# Designing a minibinder against an archaeal KH domain protein

The target was an archaeal K Homology (KH) domain-containing protein. The binding site took in its N-terminal loop (M1 to I5), the following helix (M7 to R18) and the stretch from R23 to F26.

Target sequence: MVNTIDMQEMRYLNLFERIMRVRTRFCLKYNEAIVFCVPKPLLSKAIGEGGKNIKKMSEVLRKRIKVVVAPQGIQDAESFIRAVVNPVTFKGIEISDNEIVVSGGSNKAALIGRNKRRLLEMQKIVKGFFGREFRIA

Starting 75-residue minibinder: DEFEEEERILDAMEKILKKYKITLTRDMSSDELFRLAKLLIKEKGVPIEAVLRIFRYVYDDDIIYRLKKRLRRVV

Modelled complex:
């Protein structure tokens, strides 16, 4: 997903730029939502007053829309992952050169999702942004 | 308007990419990207500006700048 981009994703990015007036090259699929990643200084502009831009884009696409801060490197991995999985939370995270491991606690099943769908989605996202494997403990 | 013009360019590019089973990946080397862009321009008749506009969705501005300079010498 993050490594490849198809025509539908390009159309989402075109629409995002029109509505939010913020350009990004990254949209992701996670838990039935389309997640756009923007630079931190542009987050409020993208969301709009009272979330109006998100509401408008969601209405046009008939899909849930989320906007998160784009990570600038591995140092942002925890905050980025927490934003993507929100409102689901997790107990802790361990980051190494080879993998990122989230301790799910009571939320482990929710983070994995039915048929491991959320896990597989996050594995693609983590691999694309950080070059690491991803698992939930 | 600019949104609708961009959508028309995306529609045209989609037909070309689907017809020739081309997938854009962020890990393409600069040489692979150059060869793909040259194919689209010279063999499939896509204007250089349309190729660059589409590639900006995938590749950062530095890559696009270098690609544009390289393409201008051969197309």
């Amino acid at each position: 997903m993050v490594n490849t981009i198809d025509m539908q994703e390009m159309r989402y990015l075109n629409l995002f730029e029109r509505i939010m007036r913020v350009r990004t090259r990254f949209c992701l699929k996670y838990n039935e939502a389309i997640v756009f990643c923007v630079p931190k200084p542009l987050l409020s502009k993208a969301i709009g007053e009272g979330g109006k831009n998100i509401k408008k884009m969601s209405e046009v696409l008939r899909k849930r829309i989320k906007v998160v801060v784009a990570p600038q490197g591995i140092q942002d991995a925890e905050s980025f992952i927490r934003a993507v999985v929100n409102p689901v939370t997790f107990k802790g995270i361990e980051i190494s050169d080879n993998e990122i491991v989230v301790s799910g606690g009571s939320n482990k099943a929710a983070l994995i999702g039915r048929n491991k769908r959320r896990l597989l989605e996050m594995q693609k996202i983590v691999k694309g942004f950080f070059g690491r494997e991803f698992r939930i403990a | 308007d600019e949104f609708e013009e961009e959508e028309r360019i995306l529609d045209a590019m989609e037909k070309i990419l689907k017809k020739y089973k081309i997938t854009l990946t962020r890990d393409m080397s600069s040489d692979e990207l150059f060869r793909l862009a040259k194919l689209l321009i010279k063999e499939k008749g896509v204007p250089i500006e349309a190729v660059l506009r589409i590639f900006r969705y995938v590749y950062d501005d530095d890559i696009i700048y270098r690609l544009k300079k390289r393409l201008r010498r051969v197309v």

All structures and outcomes here were computed predictions, with no assay behind them. Each design was compared with the parent sequence, meaning the best one so far. Residues belong to the binder unless marked as the target's.

## Design 1: R26L

R26, in a loop, hydrogen-bonded to the backbone of target V2, N3 and R25 and packed against target N3 and F26. Replacing it with leucine was computed to be strongly unfavorable, and no reliable binding pose emerged. Leucine's side chain cannot donate hydrogen bonds, which may have cost the loop its anchor.

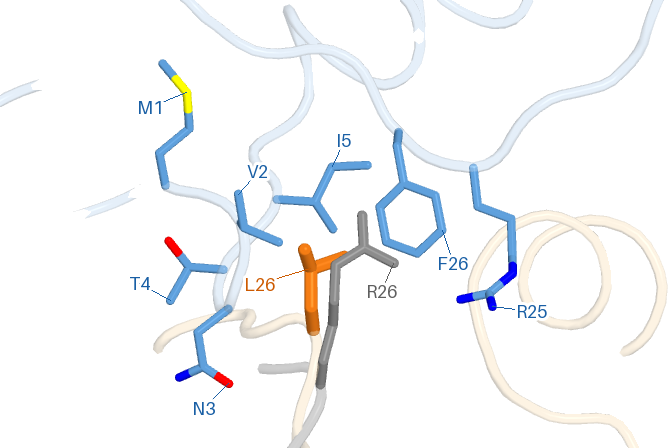
R26L overlaid on the parent's pose near target V2, N3, R25 and F26, with the old side chain gray, the new one orange and target residues blue. In every panel, a dashed line is a polar contact in that particular model; the description keeps to bonds found in a majority of the models.

## Design 2: F3Y, M13L, Y57L

In helix 1, F3 lay against target N14, L15 and R18, while M13 had no steady contact. Y57, in helix 3, packed against target M10, L13 and N14. The combination was computed to be favorable and became the parent sequence.

Y3 and L57 kept their predecessors' partners, and L13 reached target M7 and M10. L24 gained packing and a backbone hydrogen bond with target I5, although E6 and I54 lost packing. A closer fit around the target's methionines may have helped, but no single substitution could be credited.

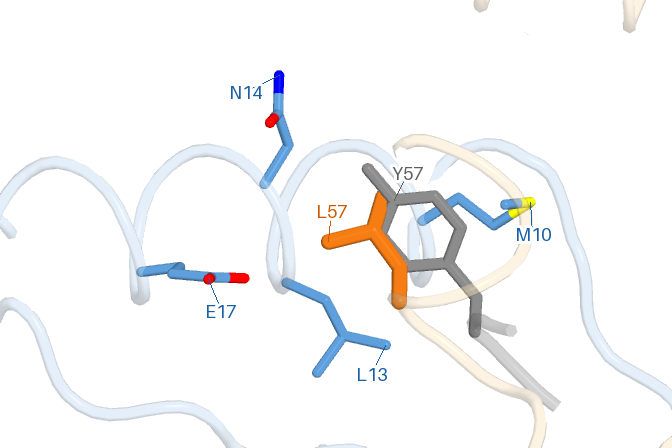
Y57L beside target M10, L13, N14 and E17.

## Design 3: D60P

The loop residue D60 formed a salt bridge with target R25. Proline was computed to be neutral, so the parent stayed. P60 only grazed that arginine, and R56 lost its hydrogen bond to target R23, suggesting that both contacts were dispensable.

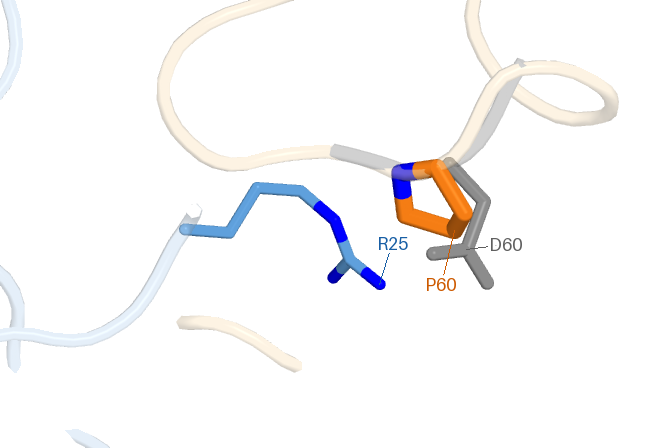
D60P next to target R25.

## Design 4: E2A, E14R, R26Y

E2 had no steady partner, E14 touched target M7 and paired with target R11, and R26 held the target's N-terminal loop. Together, the substitutions were computed to be highly unfavorable, leaving no dependable pose. Placing a positive charge near target R11 and removing R26 were both plausible causes.

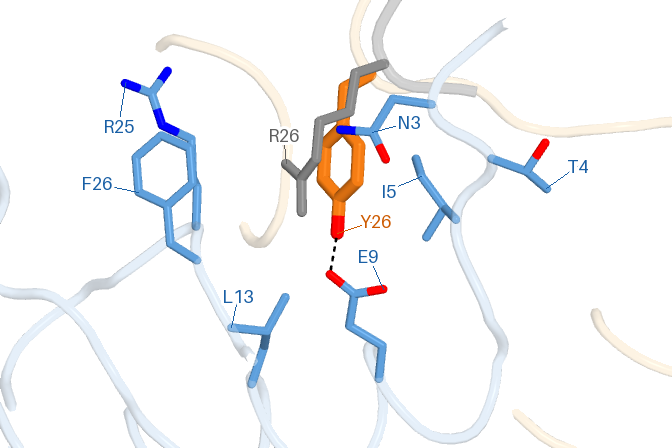
R26Y with target N3, I5, R25 and F26.

## Design 5: E2T

This substitution changed only E2, which made no lasting target contact. The computed result was essentially unchanged, and the parent was retained. T2 hydrogen-bonded to target R18, while R56 lost its bond to target R23. The new bond, at the edge of the site, apparently added little.

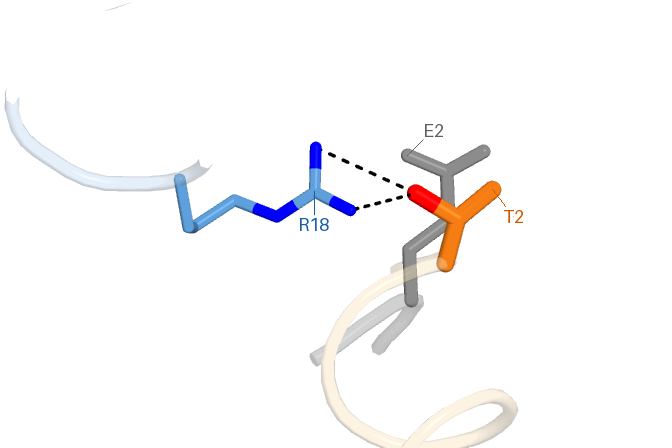
E2T near target R18.

## Design 6: L24M

L24 packed against target I5, and their backbones were hydrogen-bonded. Methionine was computed to be neither favorable nor unfavorable and was not adopted. It kept the backbone bond and packed against target M10 instead, probably an even trade for a flexible hydrophobic side chain.

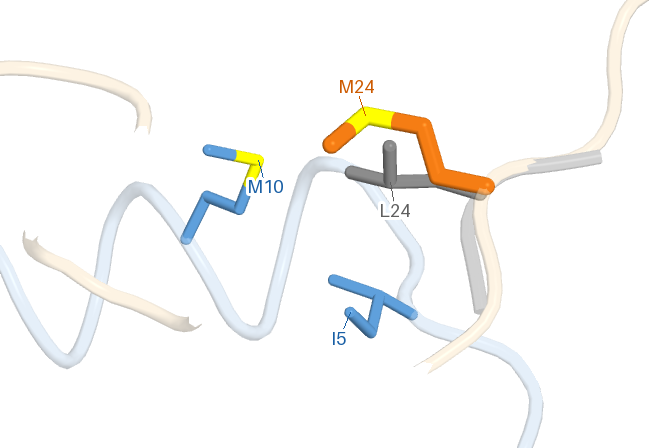
L24M with target I5 and M10.

## Design 7: E6Q, L10D, D60E

E6 only brushed target N14, L10 sat among target M7, M10, R11 and N14, and D60 paired with target R25. This set was computed to be very unfavorable, with no trustworthy pose. The likeliest cause was L10D, since burying a carboxylate against methionines is costly, though it was not tested alone.

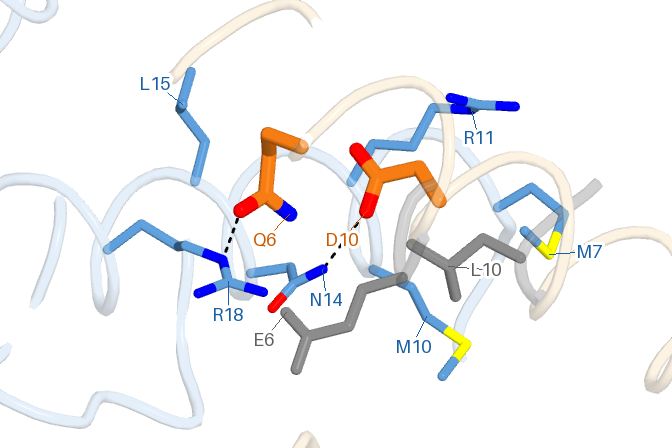
L10D and E6Q facing target M7, M10, R11 and N14.

## Design 8: Y3F, D60A, R66S

Y3 rested on target N14, L15 and R18, D60 paired with target R25, and R66 in helix 4 had no steady contact. The computed effect was negligible, so the parent stood.

F3 kept the same packing, A60 scarcely reached target R25, S66 stayed uninvolved, and D1 lost its salt bridge to target R18. The tyrosine hydroxyl seemed unnecessary.

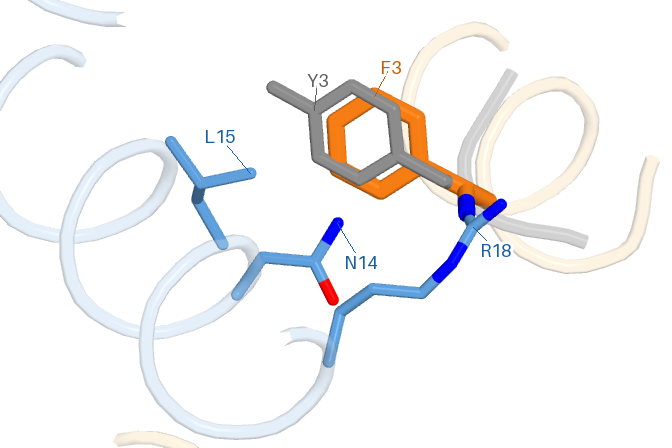
Y3F against target N14, L15 and R18.

## Design 9: L24F

Here L24, the partner of target I5, became aromatic. The substitution was computed to be unfavorable. F24 kept the backbone bond and touched both target I5 and M10, but L13 lost target M10 and D1 lost target R18. The rigid ring may have crowded its neighbors where methionine could adapt.

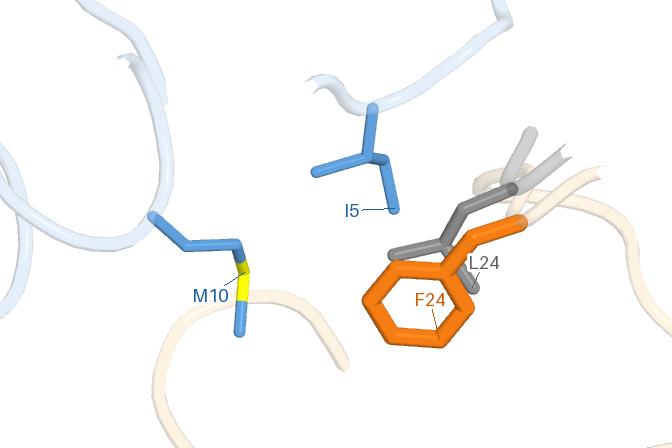
L24F beside target I5 and M10.

## Design 10: Y3F, L10I, D60E

Y3 and L10 packed along the target helix, and D60 paired with target R25. These conservative changes were computed to be about neutral and were not kept. All three new residues preserved the old contacts, though V58 lost its packing on target M10. Position 10 appeared to accept another aliphatic side chain of the same size.

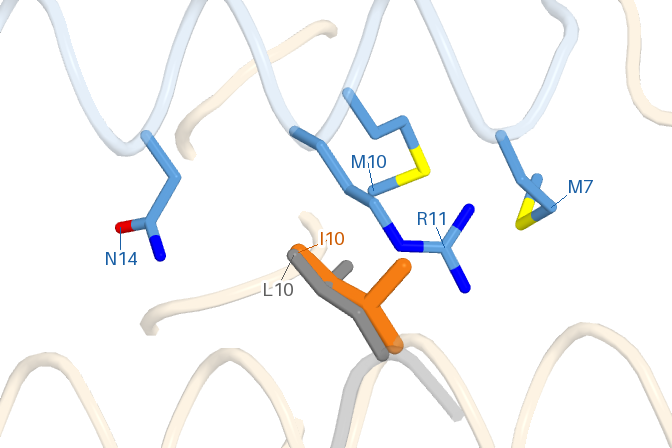
L10I among target M7, M10, R11 and N14.

## Design 11: R56Q

R56, in helix 3, packed against target R23 and made a backbone hydrogen bond with it, despite their like charges. Glutamine made no appreciable computed difference, leaving the parent in place.

Q56 kept only the packing, and E2 and E6 replaced D1 as salt-bridge partners of target R18. Relief from repulsion may have offset the lost bond.

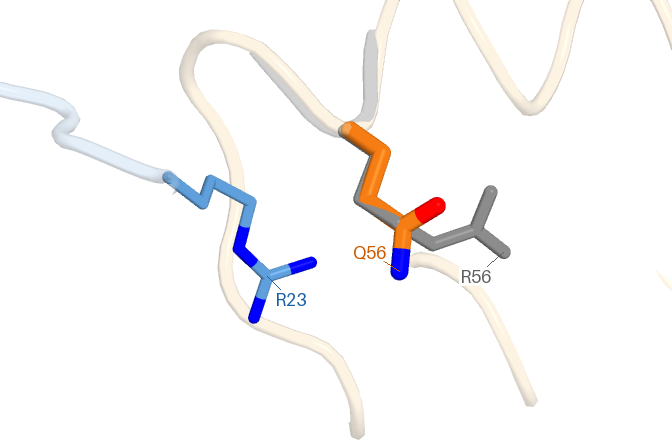
R56Q next to target R23.

## Design 12: D11Q, E14D, R56Q

D11 and E14 both formed salt bridges with target R11, E14 also touched target M7, and R56 lay against target R23. The trio was computed to be unfavorable.

Both bridges disappeared, as did the hydrogen bond from E7 to target N14. D14 still touched target M7, and Q56 gained a backbone hydrogen bond with target R25. Because R56Q alone had been neutral, weaker charge pairing with target R11 was the likely explanation.

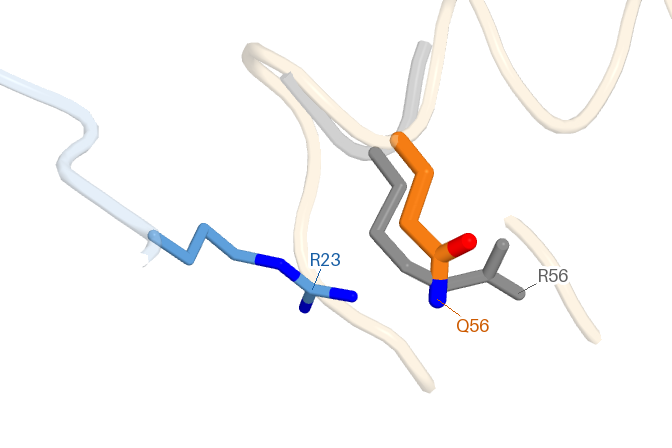
R56Q and target R23 in the triple variant.

## Design 13: L13I, E14K, L24F

L13 touched target M7 and M10, E14 contacted target M7 and R11, and L24 held target I5. The computed outcome was strongly unfavorable.

I13 and K14 retained only target M7, F24 added target M10, and Y3, E7 and L10 lost contacts with target N14. The penalty exceeded that of L24F alone, so the charge reversal near target R11, the branched isoleucine, or both probably contributed.

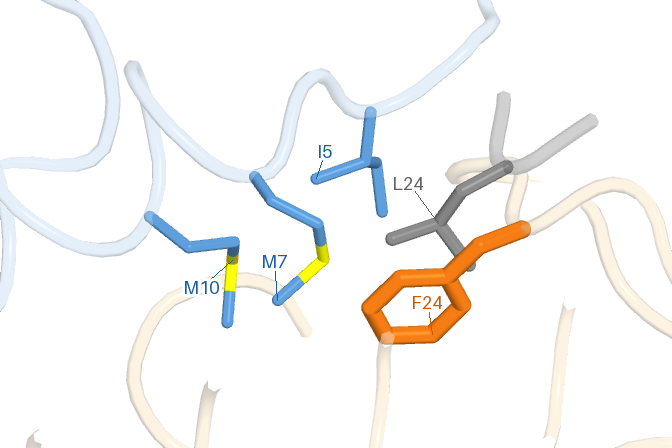
L24F with target I5, M7 and M10.

## Design 14: L13K, R26Q, I54L

L13 packed against the target's methionines, R26 bonded to its N-terminal loop, and I54 grazed target M10. This design was computed to be severely unfavorable and had no credible pose. Either a lysine in the hydrophobic patch or the loss of arginine's reach could have been responsible.

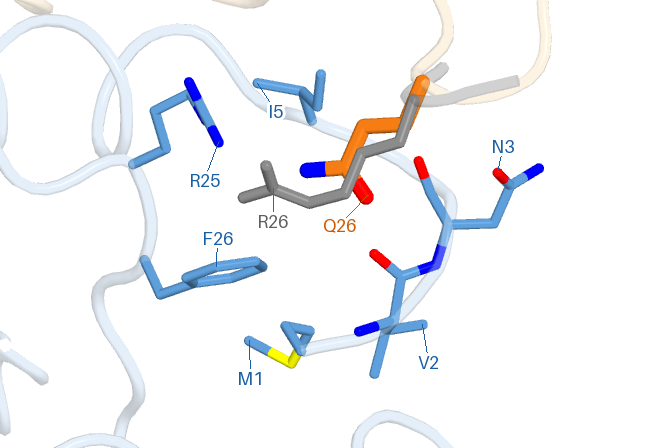
R26Q overlaid on the parent's pose near target V2, N3, I5 and F26.

## Design 15: R26D

In the parent, R26 hydrogen-bonded to target V2, N3 and R25 and packed against target I5 and F26. Aspartate was computed to be unfavorable, though less so than leucine had been.

D26 hydrogen-bonded to target N3 and still touched target I5, but lost target V2, R25 and F26. A short polar side chain apparently replaced only part of arginine's network.

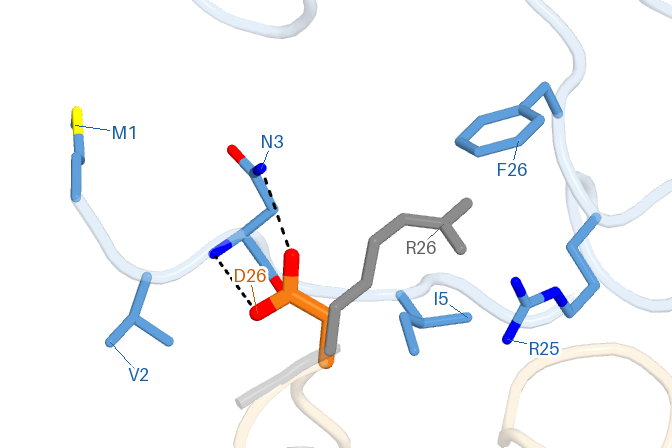
R26D near target V2, N3, I5 and R25.

## Design 16: E6N

E6, in helix 1, made only glancing contact with target N14. Asparagine was computed to be favorable, and this design became the parent sequence.

N6 packed against target N14 and hydrogen-bonded to it, and Y3 gained a backbone hydrogen bond with the same residue. R26 reached target M1, while L10 lost target N14 and D60 lost its salt bridge. A short amide that both donates and accepts hydrogen bonds probably suited the target's asparagine better.

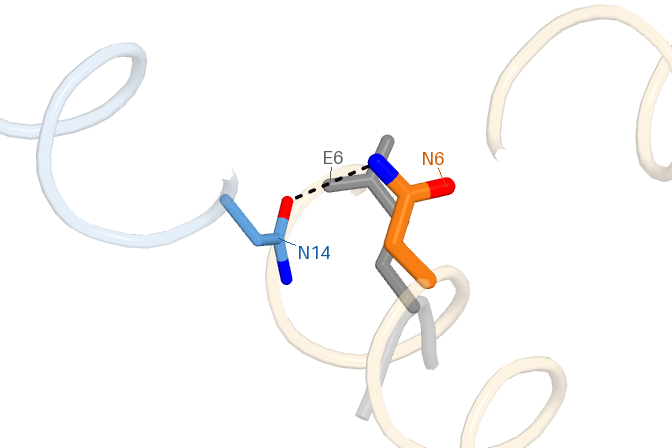
E6N facing target N14.

## Design 17: D1E, N6G, D61M

D1 and D61 formed salt bridges with target R18 and R23, respectively, and N6 bonded to target N14. Changing all three was computed to be unfavorable, so the parent remained.

E1 and M61 had no steady contacts, and G6 hardly reached target N14. Losing the amide, glycine's tendency to destabilize helices and the missing bridges could each have mattered.

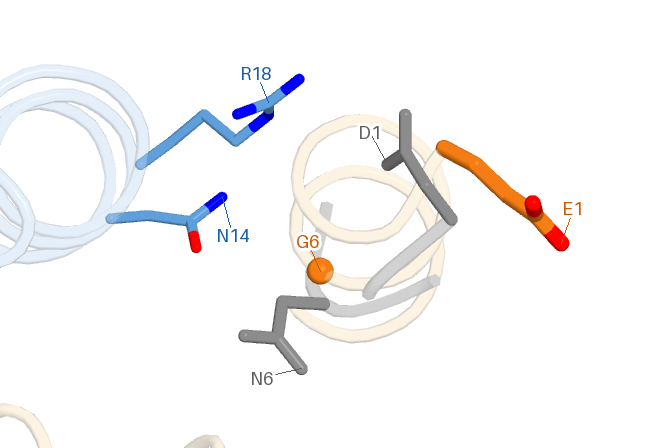
N6G and D1E with target N14 and R18.

## What the predictions favored

The best sequence was design 16, carrying F3Y, E6N, M13L and Y57L. It was computed to be far more favorable than the start, with a confidently predicted interface.

Final sequence: DEYEENERILDALEKILKKYKITLTRDMSSDELFRLAKLLIKEKGVPIEAVLRIFRLVYDDDIIYRLKKRLRRVV

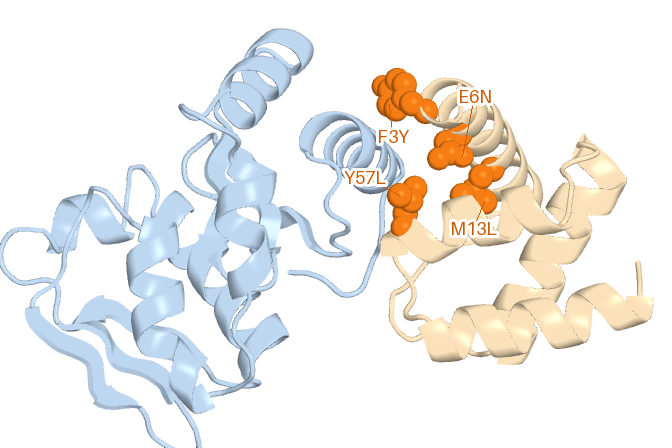
The final complex, with the target pale blue, the binder pale orange and side chains that differ from the start as orange spheres.

The predictions favored an aliphatic core, with L10, L13, L24, L57 and V58 covering target I5, M7, M10 and L13. Around it, they favored acidic residues at 7, 11 and 14 facing target R11, asparagine at 6 for target N14, and either tyrosine or phenylalanine at 3. Arginine was preferred at 26, where it held the target's N-terminal loop and, in the final model, paired with target E9. Positions 2, 56 and 60 were more tolerant.

The predictions argued against replacing R26 or putting phenylalanine at 24. On evidence from combined substitutions only, they also disfavored charges at 10 or 13 and the loss of acidic partners for target R11.